# Replacements in an antibody Fv against Crl

A cysteine on a helix marked the site studied on sigma factor-binding protein Crl from Vibrio vulnificus, which also took in a strand and the C-terminal loop. Every structure and outcome here reflects a prediction model's view of the interface, and none was measured at the bench.

Target sequence: MSEVTNNPTHNRLLAKLRAMGPYLRDPQSKEGLYYFDCLSVCIDDRKSPELREFWGWWMELEATEGGFTANYHIGKYDVEGNWLDLAIPKNALEEVNKTQNCFHLKLVKTLEENFQLSVAYHEQSVEFV

Starting Fv: VH: QVQLQESGPGLVKPSETLSLTCTVSGFSVDNFLWHWVRQAPGKGLEWLGVIDSEGDTVYNTPFTSRLTISVDTSKNQFSLKLSSVTAADTAVYYCARELVGLIGHWGQGTLVTVSS VL: EIVLTQSPDFQSVTPKEKVTITCRASQSIDTRLHWYQQKPDQSPKLLIKHASRLASGIPSRFSGSGSGTDFTLTINSLEAEDAATYYCQQINSGRATFGQGTKLEIK

Here is the predicted structure of the unmutated complex.
């Protein structure tokens, strides 16, 4: 038995998530599981753009009943386009924390305001600082 | 060592605006989410709202029309303004720090009394 | 809004005995439930995080359990210094909510 709900379609949800900024990764996302990342700090901006690596975070937003859980990870984005789970140096950690915290509150407001859906941190989300 | 310290007037007249500041030392205010929580005498803890370093806020629903939380990153501070206060707003006000869904550090609290 | 309901509101207990305090959430919050201890005239202090993990520096006589909607804080062999009010707490969509508190007095 199915019930009519306020749950958005995959496409409506993607439209709002894209509008938040350059964080959503459409190719890795599917209904019920959305991927985001942020290249928070360039490791060496003297290199040409295709050789740059970044400290930052990525996040799996998984659908639950009435909302989502957000599972954050931190590390390095390498030249191959892979996230590596590495400890972030202290001089980069402040910007990584800032970008993650500000993104999270924006995500919370976007989902609540447009769809009345909640967001909670996954218990395994990496604790920054 | 992270330290949070609330400051502001301890006495506010009814109908006026309660204004408090939380001064953060040991960490940049940029790195965390910051909460205000209050506690009326003999009562439980009541969450008021949260702010990030860019000034985005979420407020507890009953307070949305009266509450403003703000941040001043240059002073490493965040603040609370609660307008149109009554005796029901008499409470100890705490600032607190959140990291990834967990509130782990609290200020010492400051009592604000609303009285003529 | 997620409502947290604690039981009991108040309990007077004998030292060295086991105390159990419960917290019920109005909807499932998995293990995102935290416990705080607040002694008279002090700030709340984090006691248990994520339902069952002891915060740094907390004595092992404290333990937590539960998931979903039903959570329990247990104090084994209560000590005089445990006289305090205990709160459960969660965050959902940036919004924190607290249980109404359980006051423990020790006789």
């Amino acid at each position: 038995m199915s019930e009519v709900t306020n749950n958005p379609t995959h496409n409506r949800l993607l439209a709002k998530l894209r509008a938040m900024g350059p964080y959503l990764r459409d190719p890795q996302s599917k209904e019920g599981l959305y991927y985001f990342d942020c290249l928070s700090v360039c490791i060496d901006d003297r290199k040409s753009p295709e050789l740059r690596e970044f400290w930052g975070w990525w996040m799996e937003l998984e659908a639950t009943e009435g909302g989502f859980t957000a599972n954050y990870h931190i590390g390095k984005y390498d030249v191959e386009g892979n996230w590596l789970d590495l400890a972030i140096p202290k001089n980069a950690l402040e910007e990584v924390n800032k970008t993650q915290n500000c993104f999270h509150l924006k995500l919370v407001k976007t989902l609540e305001e447009n769809f009345q859906l909640s967001v909670a941190y996954h218990e395994q989300s990496v604790e920054f600082v | 060592q992270v330290q949070l310290q609330e400051s502001g007037p301890g006495l506010v007249k009814p109908s006026e605006t309660l204004s408090l500041t939380c001064t953060v030392s040991g960490f940049s205010v940029d790195n965390f989410l910051w909460h205000w929580v209050r506690q009326a005498p003999g009562k439980g803890l009541e969450w008021l709202g949260v702010i990030d370093s860019e000034g985005d806020t979420v407020y507890n629903t009953p307070f949305t029309s009266r509450l403003t939380i703000s941040v001043d990153t240059s002073k490493n501070q965040f603040s609370l303004k609660l307008s149109s206060v009554t005796a029901a707003d008499t409470a100890v006000y705490y600032c607190a720090r959140e990291l990834v869904g967990l509130i782990g550090h609290w200020g010492q609290g400051t009592l604000v009394t609303v009285s003529s | 809004e997620i409502v947290l309901t604690q039981s009991p509101d108040f309990q007077s207990v004998t030292p060295k005995e086991k105390v159990t305090i419960t917290c019920r959430a109005s909807q499932s919050i998995d293990t995102r439930l935290h416990w705080y201890q607040q002694k008279p005239d002090q700030s709340p202090k984090l006691l248990i995080k994520h339902a069952s993990r002891l915060a740094s520096g907390i004595p092992s006589r404290f333990s937590g359990s539960g998931s979903g909607t039903d959570f329990t804080l247990t104090i084994n062999s209560l000590e005089a210094e445990d006289a305090a009010t205990y709160y459960c707490q969660q965050i959902n969509s940036g919004r924190a909510t607290f249980g109404q508190g359980t006051k423990l007095e020790i006789k």

Binder residues carry HC (heavy chain) or LC (light chain), and unprefixed residues belong to Crl. Numbering is sequential along each chain.

At the start, CDR-H1 and CDR-H2 lay along the helix around C102, while CDR-H3 met Y121 and the tail. In CDR-L3, LC S93 paired with the V119 backbone and LC R95 formed a salt bridge with E112.

## Step 1: HC D56→N and LC N92→H

What happened to predicted binding with HC D56→N and LC N92→H was that it stayed put. Neutral HC N56 rested against L105 and K109 but lacked the aspartate's salt bridge to K109. LC H92 packed against and hydrogen-bonded to S118, which the asparagine had only grazed. The starting design remained the current lead.

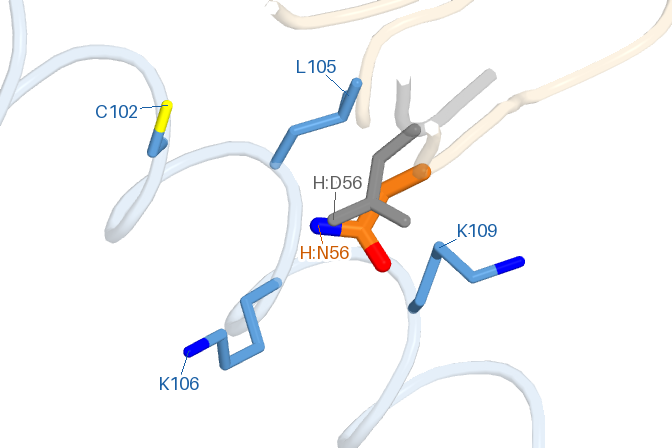
HC D56→N near C102, L105, K106 and K109, with the old side chain gray, the new one orange and target residues blue. Throughout, dashed lines are the polar contacts of just the one model drawn; only those that persist from model to model count as bonds in the text.

## Step 2: HC D30→S

With HC D30→S in place, predicted binding rose. The CDR-H1 aspartate had hardly reached K98, whereas serine settled against it. Nearby, HC S28 gained a hydrogen bond to E94 and HC N31 met N97. Removing a negative charge may have eased the loop's approach to acidic E94. This variant became the current lead.

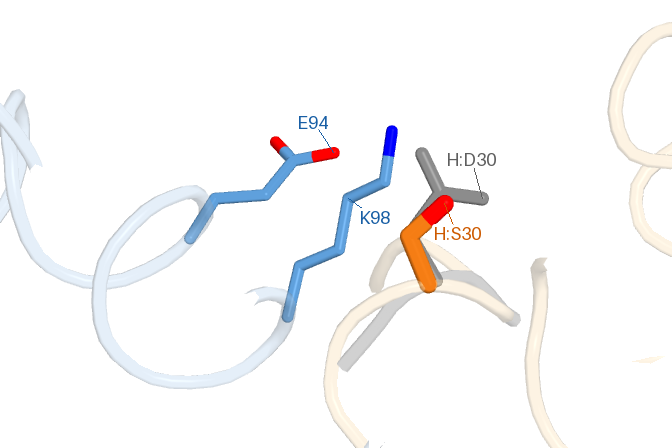
HC D30→S beside target E94 and K98.

## Step 3: LC T31→S

When LC T31→S was applied, modelled binding persisted unchanged. Serine in CDR-L1 hydrogen-bonded to E123, which threonine had only brushed, and HC F32 and HC L99 picked up V129. Both side chains offer a hydroxyl, so the chemical difference was small. The replacement was set aside.

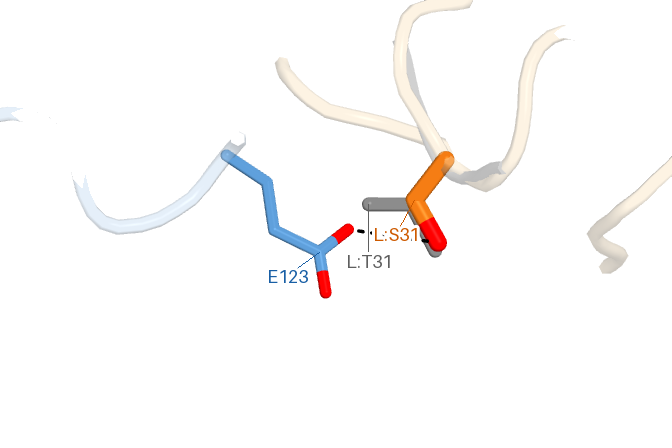
LC T31→S beside target E123.

## Step 4: LC R32→Y and LC R95→K

The variant with LC R32→Y and LC R95→K was predicted to bind far less tightly than the current lead. Tyrosine in CDR-L1 kept the arginine's contact with A120 and added T69 and H122. LC K95 lost the E112 salt bridge and found no stable partner. The hydrogen bonds from HC S28 to E94 and HC T57 to K109 also disappeared. This step could not apportion the loss between the replacements, and both were dropped.

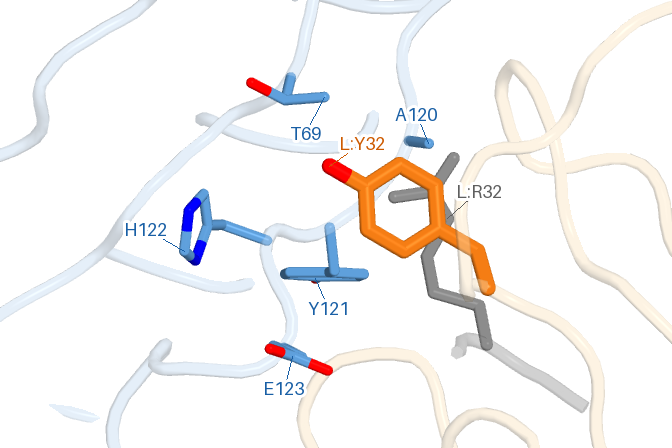
LC R32→Y among target T69, A120, Y121, H122 and E123.

## Step 5: LC T31→S and LC R32→N

From what the model said, LC T31→S with LC R32→N likely had no effect on binding. LC S31 again bonded to E123, and LC N32 exchanged the arginine's packing on A120 for a hydrogen bond to the Y121 backbone. CDR-H1 lost contacts with E94 and N97, possibly offsetting the gains. The current lead stood.

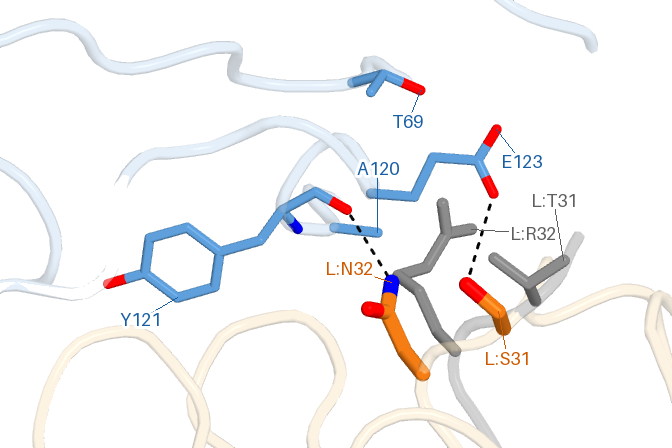
LC R32→N and LC T31→S with target T69, A120, Y121 and E123.

## Step 6: LC N92→H

LC N92→H gave a worse predicted binder. Histidine again turned a glancing contact into packing and a hydrogen bond at S118. Elsewhere, HC S28 released E94, HC N31 left N97 and HC L99 left F128, although CDR-H3 gained other contacts. The local gain did not explain the decline, and the replacement was discarded.

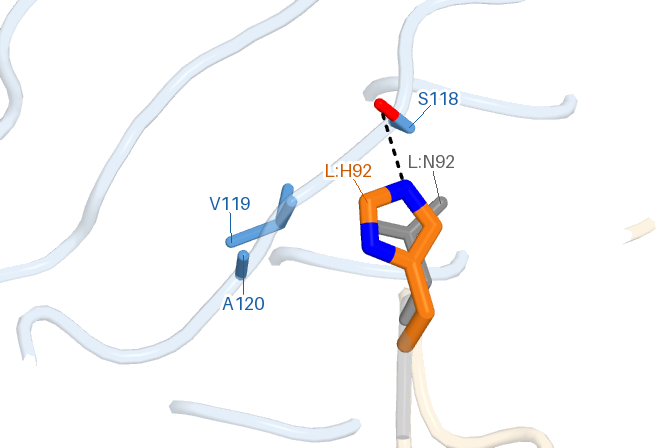
LC N92→H against target S118, V119 and A120.

## Step 7: LC R95→K

With LC R95→K, predicted binding stayed about where it was. Lysine again failed to hold the arginine's salt bridge to E112, while the HC S30 backbone gained a hydrogen bond to N101. The bridge therefore looked dispensable, which pointed to LC Y32, or its combination with the lysine, as the source of the large loss in step 4. Arginine was retained.

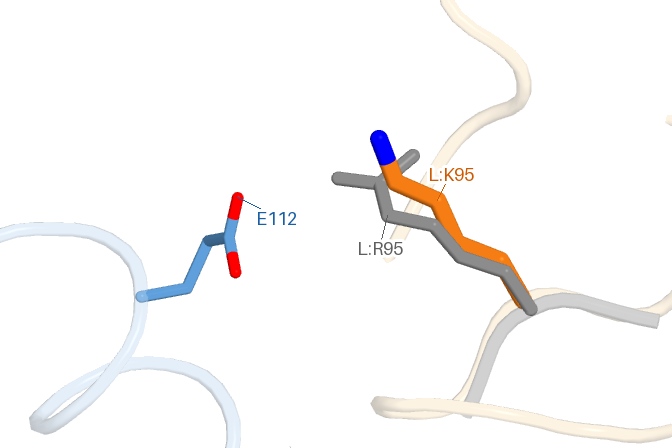
LC R95→K beside target E112.

## Step 8: HC D52→S and LC T31→S

With HC D52→S and LC T31→S in place, computed binding rose. In CDR-H2, HC S52 kept the aspartate's contact with C102 but left L105, which HC D56 picked up. HC E54 gained a salt bridge to K106, and LC S31 bonded to E123.

Since LC T31→S alone had been neutral on the same lead, HC D52→S probably drove the gain, perhaps with its partner's help. A small neutral residue may suit nonpolar C102 and L105 better than a carboxylate, which is costly to shield from water. Both replacements entered the current lead.

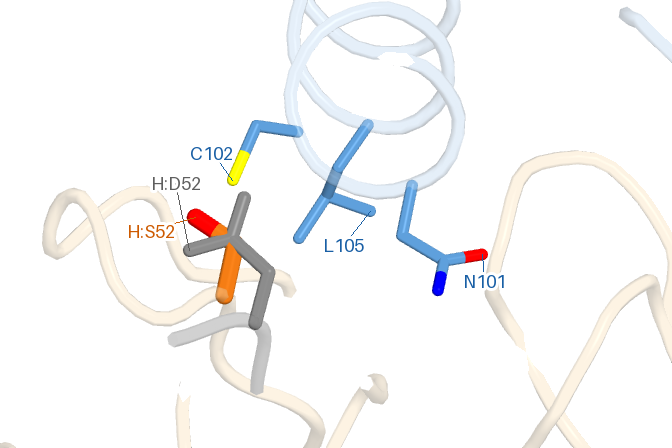
HC D52→S near target N101, C102 and L105.

## Step 9: HC E54→Q

When HC E54→Q was applied, the predicted hold on Crl was essentially unchanged. Glutamine, similar in shape but uncharged, stayed on C102 and gave up the K106 salt bridge. LC R53 also traded its bridge to E127 for a hydrogen bond to the E123 backbone. The charge at HC 54 apparently mattered little, and the current lead kept glutamate.

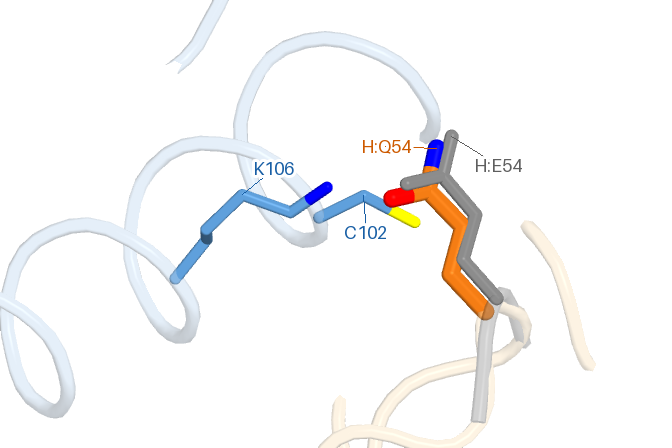
HC E54→Q with target C102 and K106.

## Step 10: LC S93→N

Taken alone, LC S93→N was expected to bind about as tightly as the current lead. Asparagine preserved the packing on S118 and the hydrogen bonds to V119. That pairing ran partly from backbone to backbone, which may explain the tolerance. The replacement was not adopted.

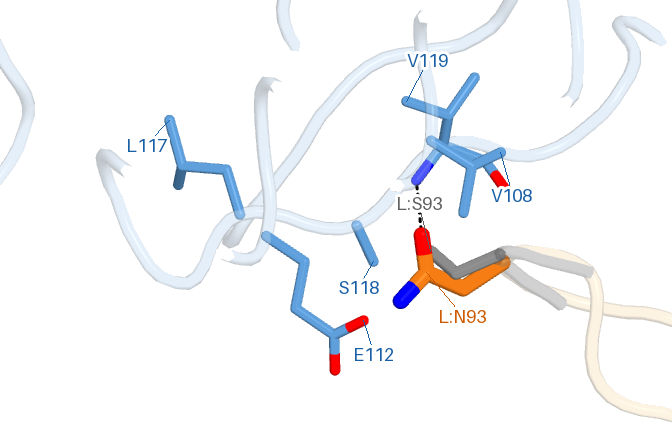
LC S93→N near target V108, E112, L117, S118 and V119.

## Step 11: LC S31→T and LC S93→N

By the model's account, LC S31→T with LC S93→N likely left binding unaffected. Threonine kept the E123 hydrogen bond this time, and LC N93 held the strand as serine had. Either hydroxyl side chain seemed adequate at LC 31, supporting the reading of step 8. Neither replacement was carried forward.

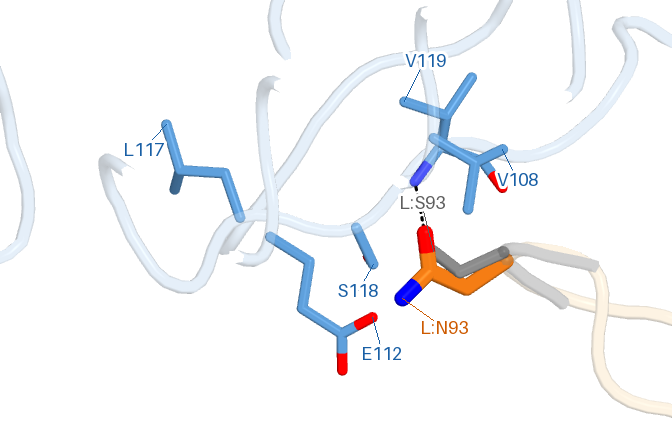
LC S93→N alongside target L117, S118 and V119, with V108 and E112.

## Step 12: HC F32→Y and LC N92→H

HC F32→Y with LC N92→H brought no appreciable change in predicted binding. Tyrosine in CDR-H1 only skimmed N101, as phenylalanine had. Histidine engaged S118 more closely than asparagine, but in no background had that yielded a net gain. The current lead was unchanged.

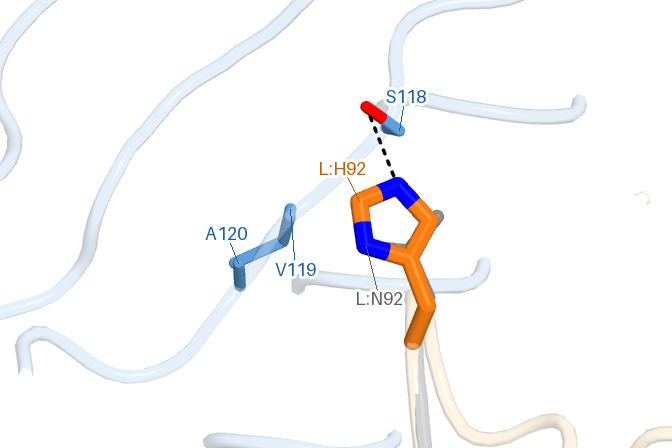
LC N92→H beside target S118, V119 and A120.

## Step 13: HC I51→Y and LC R53→K

What happened to modelled binding with HC I51→Y and LC R53→K was that it went down. HC Y51, like the isoleucine, made scant contact with L105. In CDR-L2, lysine lost the arginine's salt bridge to E127 and had no lasting partner. That bridge had vanished without penalty in step 9, so tyrosine's bulk within CDR-H2 was also a suspect. Neither replacement was isolated, and neither was kept.

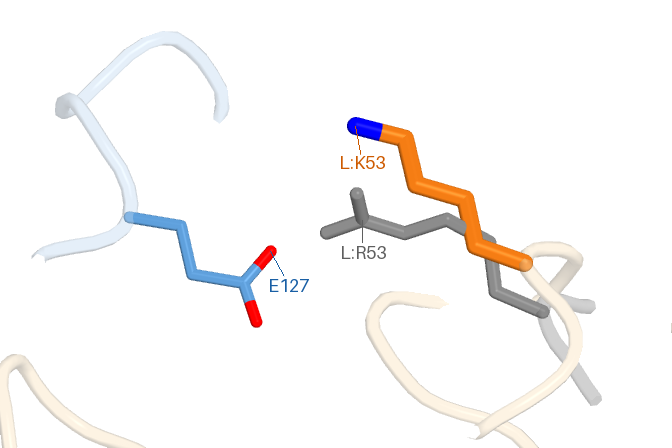
LC R53→K beside target E127.

## Step 14: HC D56→E

With HC D56→E in place, predicted binding stayed level. The longer side chain remained against L105 and K109 and added a salt bridge to K109, while HC L33 slipped off L105. Surface charge pairs compete with water, which may be why this one added little. Aspartate stayed.

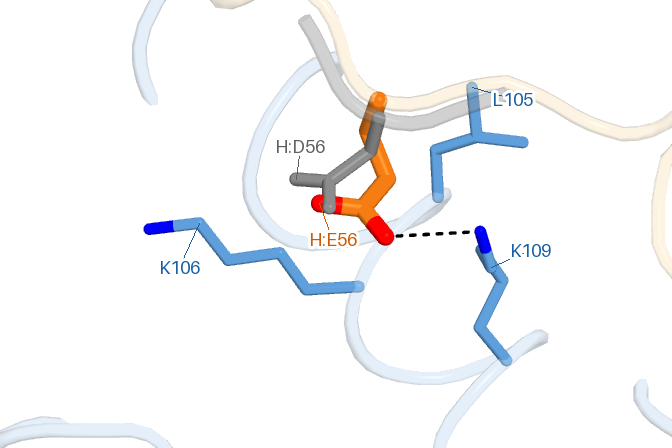
HC D56→E near target L105, K106 and K109.

## Step 15: LC R32→N

When LC R32→N was applied, binding was predicted to strengthen slightly. Arginine had packed against A120 and bonded to the Y121 backbone, and asparagine kept only the hydrogen bond. A shorter side chain might make that bond with less loss of freedom, but no new contact explained the gain, and the replacement had shown no benefit in step 5. The variant became the current lead.

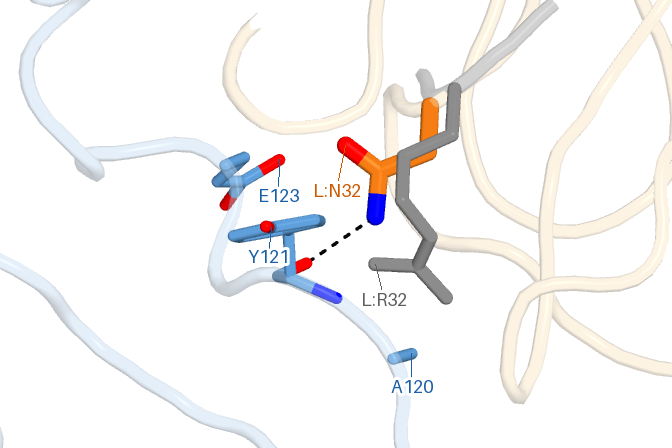
LC R32→N with target A120, Y121 and E123.

## Step 16: HC E98→M and LC S31→A

The variant with HC E98→M and LC S31→A was expected to bind slightly less tightly than the current lead. Methionine in CDR-H3 lay against Y121, which glutamate had scarcely reached. Alanine, lacking a hydroxyl, lost the E123 hydrogen bond, while HC S30 left K98 and HC L33 left L105. The effects could not be separated, and both replacements were dropped.

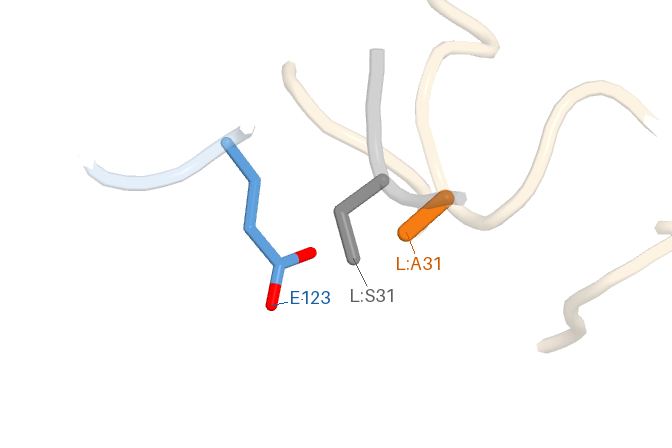
LC S31→A beside target E123.

## The design with HC D30→S, HC D52→S, LC T31→S and LC R32→N

The lead from step 15 was the best overall. It was predicted to bind far better than the starting Fv, with a confidently modelled interface.

Final Fv: VH: QVQLQESGPGLVKPSETLSLTCTVSGFSVSNFLWHWVRQAPGKGLEWLGVISSEGDTVYNTPFTSRLTISVDTSKNQFSLKLSSVTAADTAVYYCARELVGLIGHWGQGTLVTVSS VL: EIVLTQSPDFQSVTPKEKVTITCRASQSIDSNLHWYQQKPDQSPKLLIKHASRLASGIPSRFSGSGSGTDFTLTINSLEAEDAATYYCQQINSGRATFGQGTKLEIK

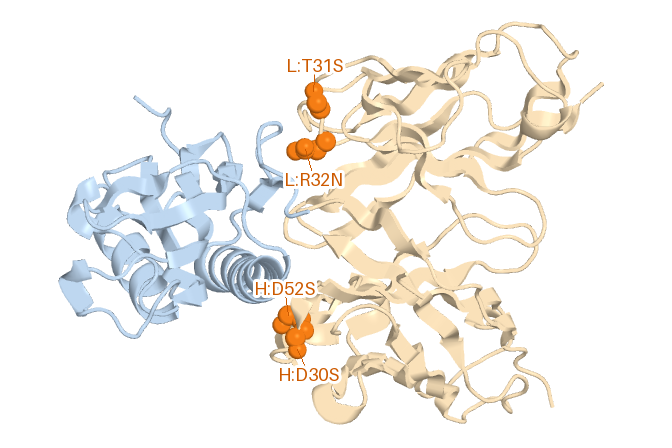
The whole final complex, with Crl pale blue, the binder pale orange and side chains that differ from the start as orange spheres.

## What Crl wanted from a binder

Along the helix, the predictions favored small, neutral serine over aspartate at HC 30, facing K98, and probably at HC 52, facing C102. Hydrophobic HC L33 and HC V58 covered L105, while HC L99 and HC V100 together covered Y121, F128 and V129, although these binder positions were never varied.

Along the strand and adjoining loop, they favored compact hydrogen-bonding residues: serine or threonine at LC 31 for E123, serine or asparagine at LC 93 for V119 and, narrowly, asparagine at LC 32 for the Y121 backbone. Individual salt bridges to K106, K109 and E112 appeared to count for little.

The predictions argued against tyrosine at LC 32, the likeliest cause of the largest loss, and against histidine at LC 92, though both added contacts. They also disfavored HC I51→Y paired with LC R53→K and, mildly, HC E98→M paired with LC S31→A.